# Shaping a nanobody against Peptidase M15

Our target was Peptidase M15 from Bacteroidales: MKYFTLDELTRSRTATRLGIDNTPTTEATACLKLLVEHVLDPLRQAWGRPIAVTSGYRCPQLNKAVGGVPGSQHLLGQAADIVAGSPRDNARLYKLLQQLRLPVDQAIDEYGHQWLHVSYGPRNRRSYFSIDN

We started from this nanobody: EVQLLESGGGLVQPGGSLRLSCAASGFTFTEGKMSWVRQAPGKGPEWVSGIKSVDGITYYADSVKGRFTISRDNSKNTLYLQMNSLRAEDTAVYYCARYTEEEDGSYKYYRGQGTLVTVSS

Modelled complex:
């Protein structure tokens, strides 16, 4: 069963506020579907509770508006920022992601558990980062 | 190339205040993620506070909420931590830290050499 939609992976309050069209390219759409299939859906299934997407695909204009770097994987549809709830819940989700050994490129626990950044792409680095470690 | 230089640490009595500074160079200060991290003697690192570059939203560990304030001055490329109502458990080396996604898609983590804060009567 598919737990994530393209719409929620492209939705942005910043894009709406600034009038930015954040429609993904065909290539980014394909990358988002792979991110969901290989990482987000398996994680959500194992977590057993809703996971919110706070940022997914970013078109170049949106990426600049939110202060993203020019090489961000969000530009490629290869990354999403997700939350499980409180910082404690997000810390637990980060540990679950590591335990499942899902094929992430990067998984980053940001700003003391405020959200997780996860990516899937050809580099497949399986890289985990948290300042608390 | 990236350089982070902390200053402002010292000895202070419980209930006192200190303001830490972090002079930053070698990167675009308004991009990326900036934080203060501390490490007490014999302990692992503890994230203290962070500021999101683009919107200036601030975050705090529960142990410091209401006592510490993170801020920045983009014209001076300087990050600050105002520490009030200091307690003995705040004794630590305080590091200014930055991590960001590089143009090649990798994430890099940088911190300075730190500044010692000792809270003792």
């Amino acid at each position: 069963m598919k737990y994530f939609t393209l719409d929620e992976l492209t939705r942005s309050r910043t894009a709406t506020r600034l009038g930015i069209d954040n429609t993904p390219t065909t290539e980014a759409t394909a990358c988002l579907k792979l991110l969901v299939e290989h990482v987000l859906d398996p994680l959500r299934q194992a977590w057993g509770r809703p996971i919110a997407v706070t940022s997914g695909y970013r078109c170049p204009q949106l990426n600049k508006a939110v202060g993203g770097v020019p090489g961000s994987q969000h530009l490629l549809g290869q990354a999403a920022d997700i939350v499980a709830g409180s910082p404690r819940d997000n810390a637990r989700l980060y540990k679950l992601l590591q335990q499942l050994r899902l094929p992430v490129d990067q998984a980053i626990d940001e700003y003391g558990h405020q959200w997780l950044h996860v990516s899937y792409g050809p580099r497949n680095r399986r890289s985990y980062f948290s300042i608390d470690n | 190339e990236v350089q982070l230089l902390e200053s402002g640490g010292g000895l202070v009595q419980p209930g006192g205040s200190l303001r830490l500074s972090c002079a930053a160079s070698g990167f675009t200060f308004t991009e990326g993620k900036m934080s203060w991290v501390r490490q007490a003697p014999g302990k692992g690192p503890e994230w203290v506070s962070g500021i999101k570059s683009v919107d200036g939203i601030t975050y705090y560990a529960d142990s410091v909420k209401g006592r510490f304030t993170i801020s920045r001055d983009n014209s001076k490329n300087t990050l600050y931590l105002q520490m009030n109502s200091l307690r003995a458990e705040d004794t630590a080396v305080y590091y200014c830290a930055r991590y960001t996604e590089e143009e090649d898609g990798s994430y890099k983590y940088y911190r300075g050499q730190g500044t010692l804060v000792t809270v003792s009567s």

Let's look first at the site. It was largely made of target loops, which carried aromatic Y111 and W115, acidic E110 and D132, and basic R123 and R125, while strands contributed Q106, I108, F129 and I131. Numbering runs sequentially along each chain and follows no antibody scheme.

Every structure and every change in binding here was predicted, and none was measured. Each round made one mutation in the working design, the best nanobody so far. At the outset, that nanobody could not be placed reliably on the target.

## 1. E101L

E101L, in CDR3, ranked lower than the start. It exchanged an acid for a hydrophobic side chain, but neither version had a dependable pose, so we had no contacts to explain why.

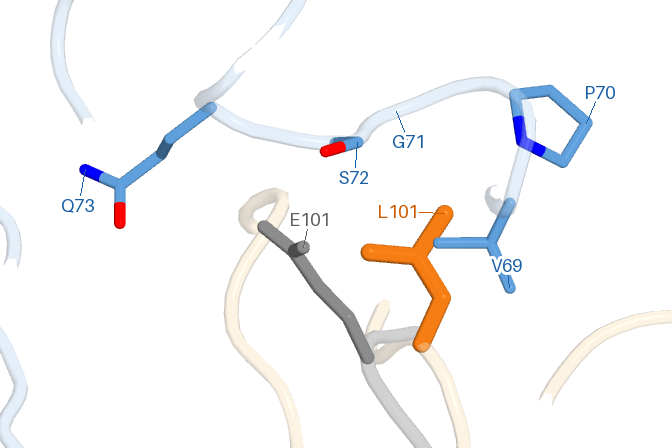
E101L near target V69, S72 and Q73, with the old side chain gray, the new one orange and target residues blue. Dashes in these pictures mark polar contacts in a single prediction; the description keeps to bonds found in a majority of the models.

## 2. T100L

Next door, T100L was inferior by the score. Replacing a small polar residue with leucine left the placement uncertain, and we kept the starting sequence.

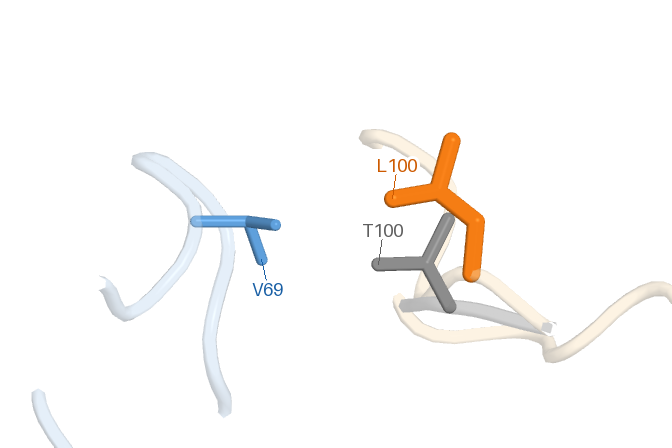
T100L beside target V69.

## 3. Y99S

Y99S, also in CDR3, ranked far higher and became the working design. A well-defined complex emerged, with the serine hydrogen-bonded to target E110. Perhaps the tyrosine ring had been too bulky, whereas serine offered a hydroxyl on a side chain short enough to fit.

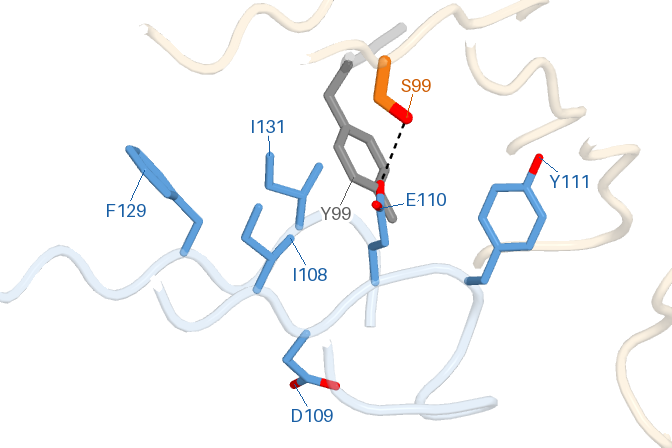
Y99S among target I108, E110, Y111 and F129.

## 4. K52M

In CDR2, K52M was predicted to be advantageous and was carried forward. Lysine had rested against target W115, and methionine reached Y111 as well, suggesting that a flexible, uncharged chain suited these rings. Binder P45, W47 and Y109 also gained contacts with target D132, N133 and F129, respectively, although binder D55 lost its salt bridge to target R17.

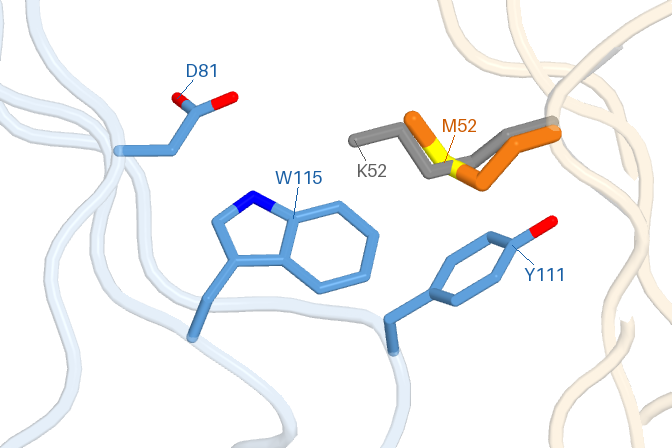
K52M with target Y111 and W115.

## 5. D55E

D55E, in the same loop, ranked far lower. The longer acid traded a hydrogen bond to target T14 for a salt bridge to R17. That sounds attractive, but binder S35, P45 and W47 lost their respective packing against target Y111, D132 and N133. New contacts elsewhere apparently did not compensate.

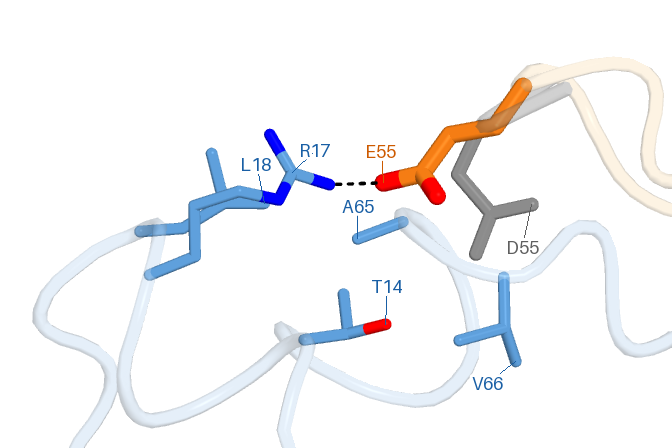
D55E near target T14 and R17.

## 6. Y109L

The CDR3 mutation Y109L was predicted to be severely damaging. Tyrosine had lain against target F129, I131 and D132 and hydrogen-bonded to D132. Leucine offered neither ring nor hydroxyl, which may explain why the pose became unreliable.

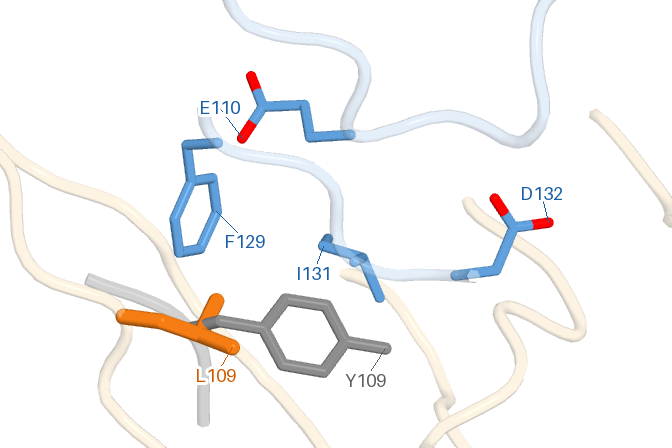
Y109L with target F129, I131 and D132.

## 7. K33Y

K33Y, in CDR1, was far inferior by the score. Lysine had done two jobs, pairing its charge with target E110 and lying along Y111 and W115. Tyrosine could not supply that salt bridge, a plausible reason why no convincing complex remained.

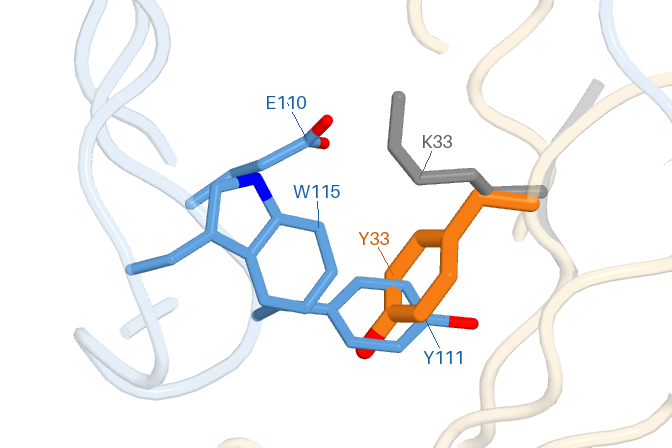
K33Y laid onto the earlier design's pose, with target E110, Y111 and W115.

## 8. D55W

Back in CDR2, D55W ranked much lower. A large indole replaced the small acid that had hydrogen-bonded to target T14, and the placement became uncertain. Together with D55E, this suggested little tolerance for extra size here.

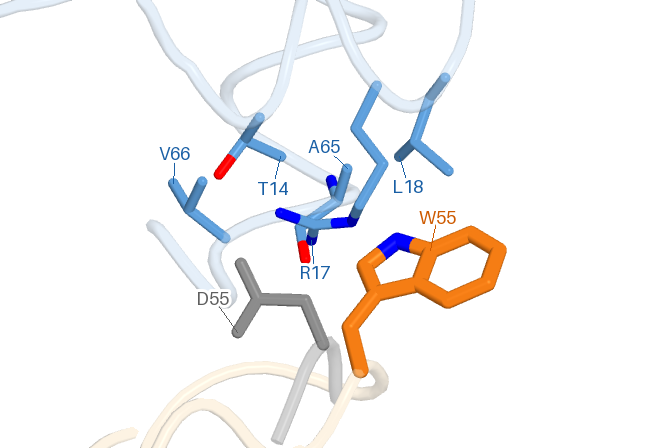
D55W near target T14, R17 and L18.

## 9. T100K

The prediction for T100K, in CDR3, was strongly damaging. Threonine had only grazed target V69, and lysine packed against it, while binder Y109 lost contact with target F129. Placing a charge beside valine may have been costly, though the contacts hardly explained so large a drop.

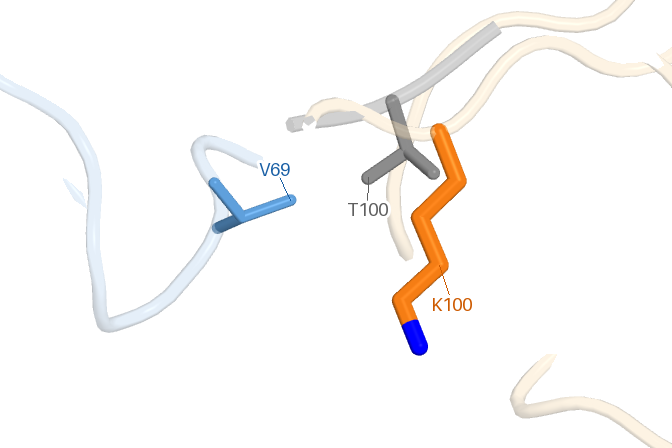
T100K beside target V69.

## 10. G50Y

G50Y, in CDR2, ranked far below the working design. Glycine had sat just within reach of target Y111, and with tyrosine the nanobody had no trustworthy pose. There was probably no room for another ring.

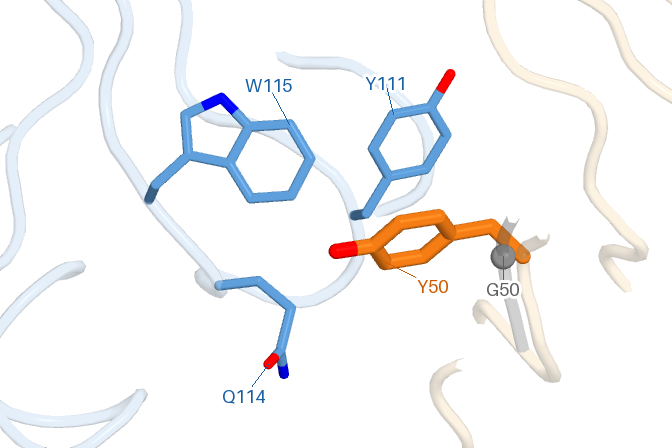
G50Y with target Y111, Q114 and W115.

## 11. E101H

By the score, E101H was greatly inferior. This CDR3 glutamate had only brushed the target, around S72, Q106 and R125. Histidine packed against target I108, but binder K33 and S35 lost their packing on target W115 and Y111, respectively. A local gain seemed to disturb the aromatic patch.

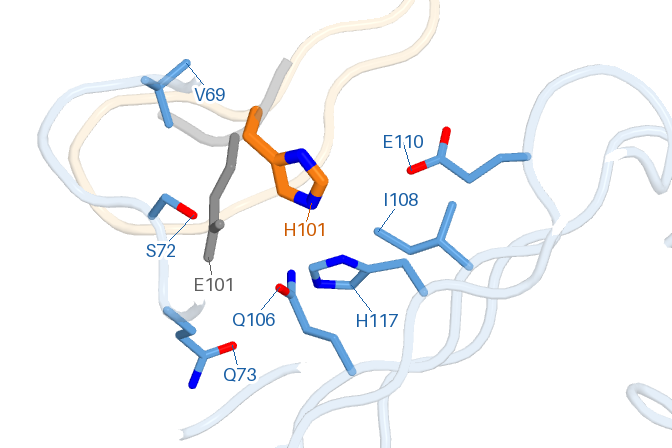
E101H among target S72, Q106, I108 and H117.

## 12. S106D

S106D, in CDR3, ranked higher and joined Y99S/K52M in the working design. Serine had scarcely reached target R125, whereas aspartate formed a salt bridge with it, and the backbone of binder Y107 gained a hydrogen bond to target Q106. These gains apparently outweighed lost contacts from binder D104 to target R123 and binder Y109 to target F129.

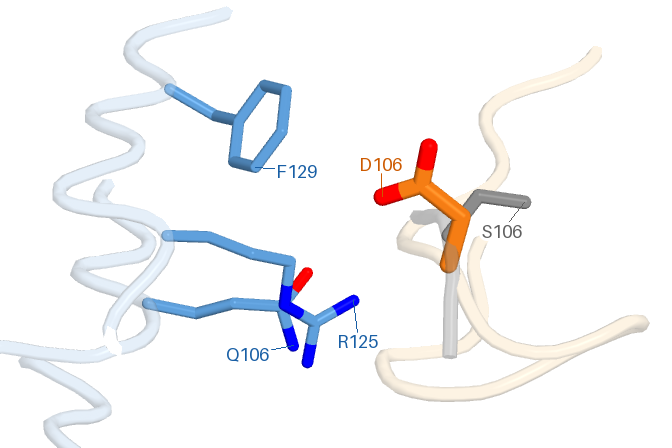
S106D with target Q106, R125 and F129.

## 13. G105D

One position earlier, G105D was predicted to be highly damaging. Glycine's backbone had hydrogen-bonded to target R123 and R125. Aspartate kept only the bond to R125 and formed no salt bridge. Binder E103 acquired new contacts, hinting that the loop had rearranged.

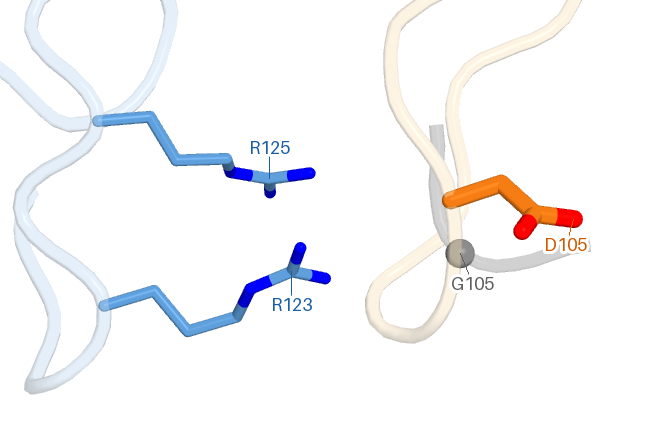
G105D beside target R123 and R125.

## 14. G105Y

G105Y ranked lower than the working design. Again the backbone bond to target R123 disappeared, and added packing elsewhere, on target V69 and I108, evidently did not make up the difference.

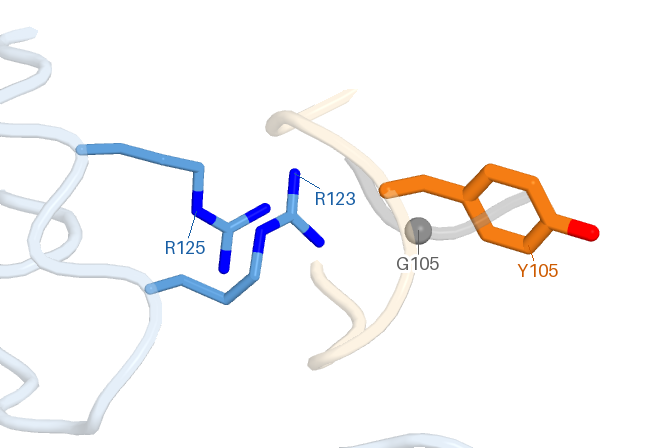
G105Y near target R123 and R125.

## 15. M52K

The CDR2 reversion M52K was inferior by the score. Lysine retained target W115 but gave up Y111, while binder W47 lost its contacts with target N133 and binder V54 left target A65. This supported our reading that methionine better suited the aromatic patch.

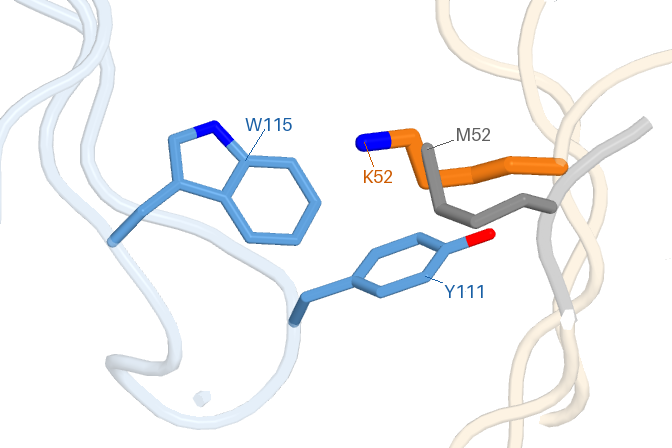
M52K with target Y111 and W115.

## 16. E101H

E101H, now with S106D in place, ranked far lower. By this stage the glutamate hydrogen-bonded to target S72, bonded through its backbone to Q106, and lay against H117. Histidine engaged target Q106 and I108 but gave up S72 and H117, and binder M52 lost contact with target W115. In both backgrounds, then, histidine came with lost packing at the aromatic patch.

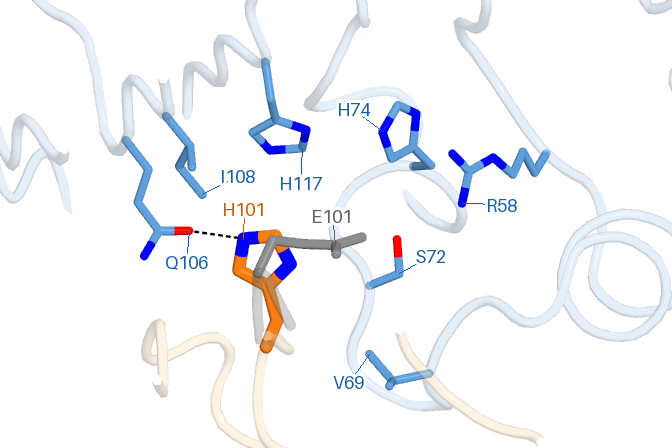
E101H near target S72, H74, Q106, I108 and H117.

## 17. G105A

G105A was predicted to be very damaging. Even a methyl group cost the backbone bond to target R123, and binder Y107 lost its bond to target Q106. Since acidic, aromatic and small replacements all fared worse, this stretch of CDR3 probably relied on glycine's backbone freedom.

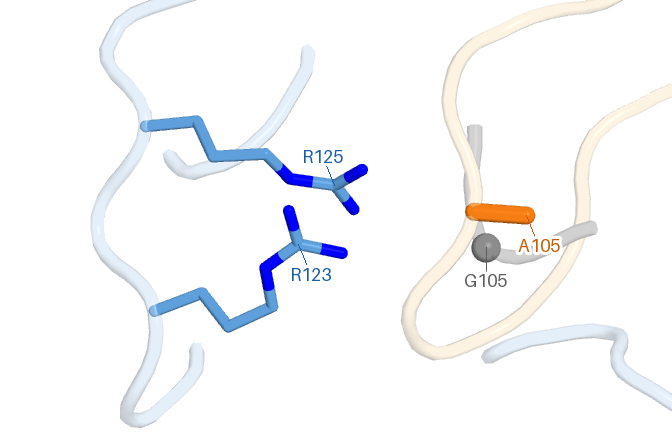
G105A with target R123 and R125.

## What the predictions favored

The best design was K52M/Y99S/S106D, which ranked far higher than the start and had a confidently predicted interface: EVQLLESGGGLVQPGGSLRLSCAASGFTFTEGKMSWVRQAPGKGPEWVSGIMSVDGITYYADSVKGRFTISRDNSKNTLYLQMNSLRAEDTAVYYCARSTEEEDGDYKYYRGQGTLVTVSS

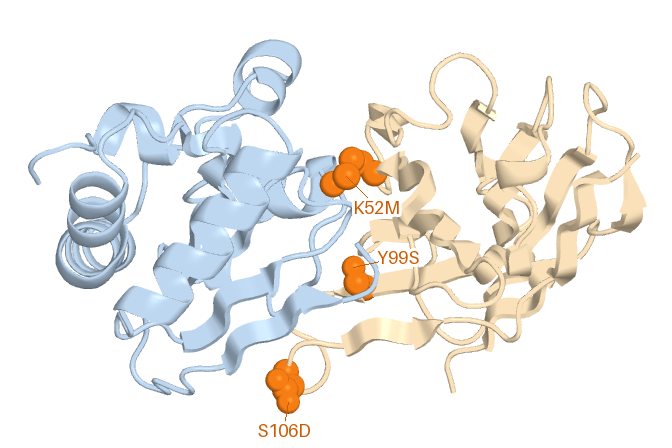
The final complex, with the target pale blue, the binder pale orange and side chains that differ from the start as orange spheres.

So what did this target want? Around its E110, Y111 and W115, the predictions favored a binder with lysine at 33 for charge and packing, uncharged methionine at 52, and small, hydrogen-bonding serine at 99, the source of the largest gain. Binder W47 and Y59 also covered those rings, though neither was varied.

Along target I131 and D132, the predictions preferred tyrosine to leucine at binder position 109. At target R123 and R125, they favored an acid at binder 106 beside a glycine at 105, whose backbone reached both arginines. Glutamate remained the preferred residue at binder 101, near target S72 and H117.

They argued against enlarging binder G50, D55 or T100, against leucine or histidine at 101, and against every side chain tried at 105. Above all, a new local contact was no guarantee of better predicted binding when established contacts elsewhere gave way.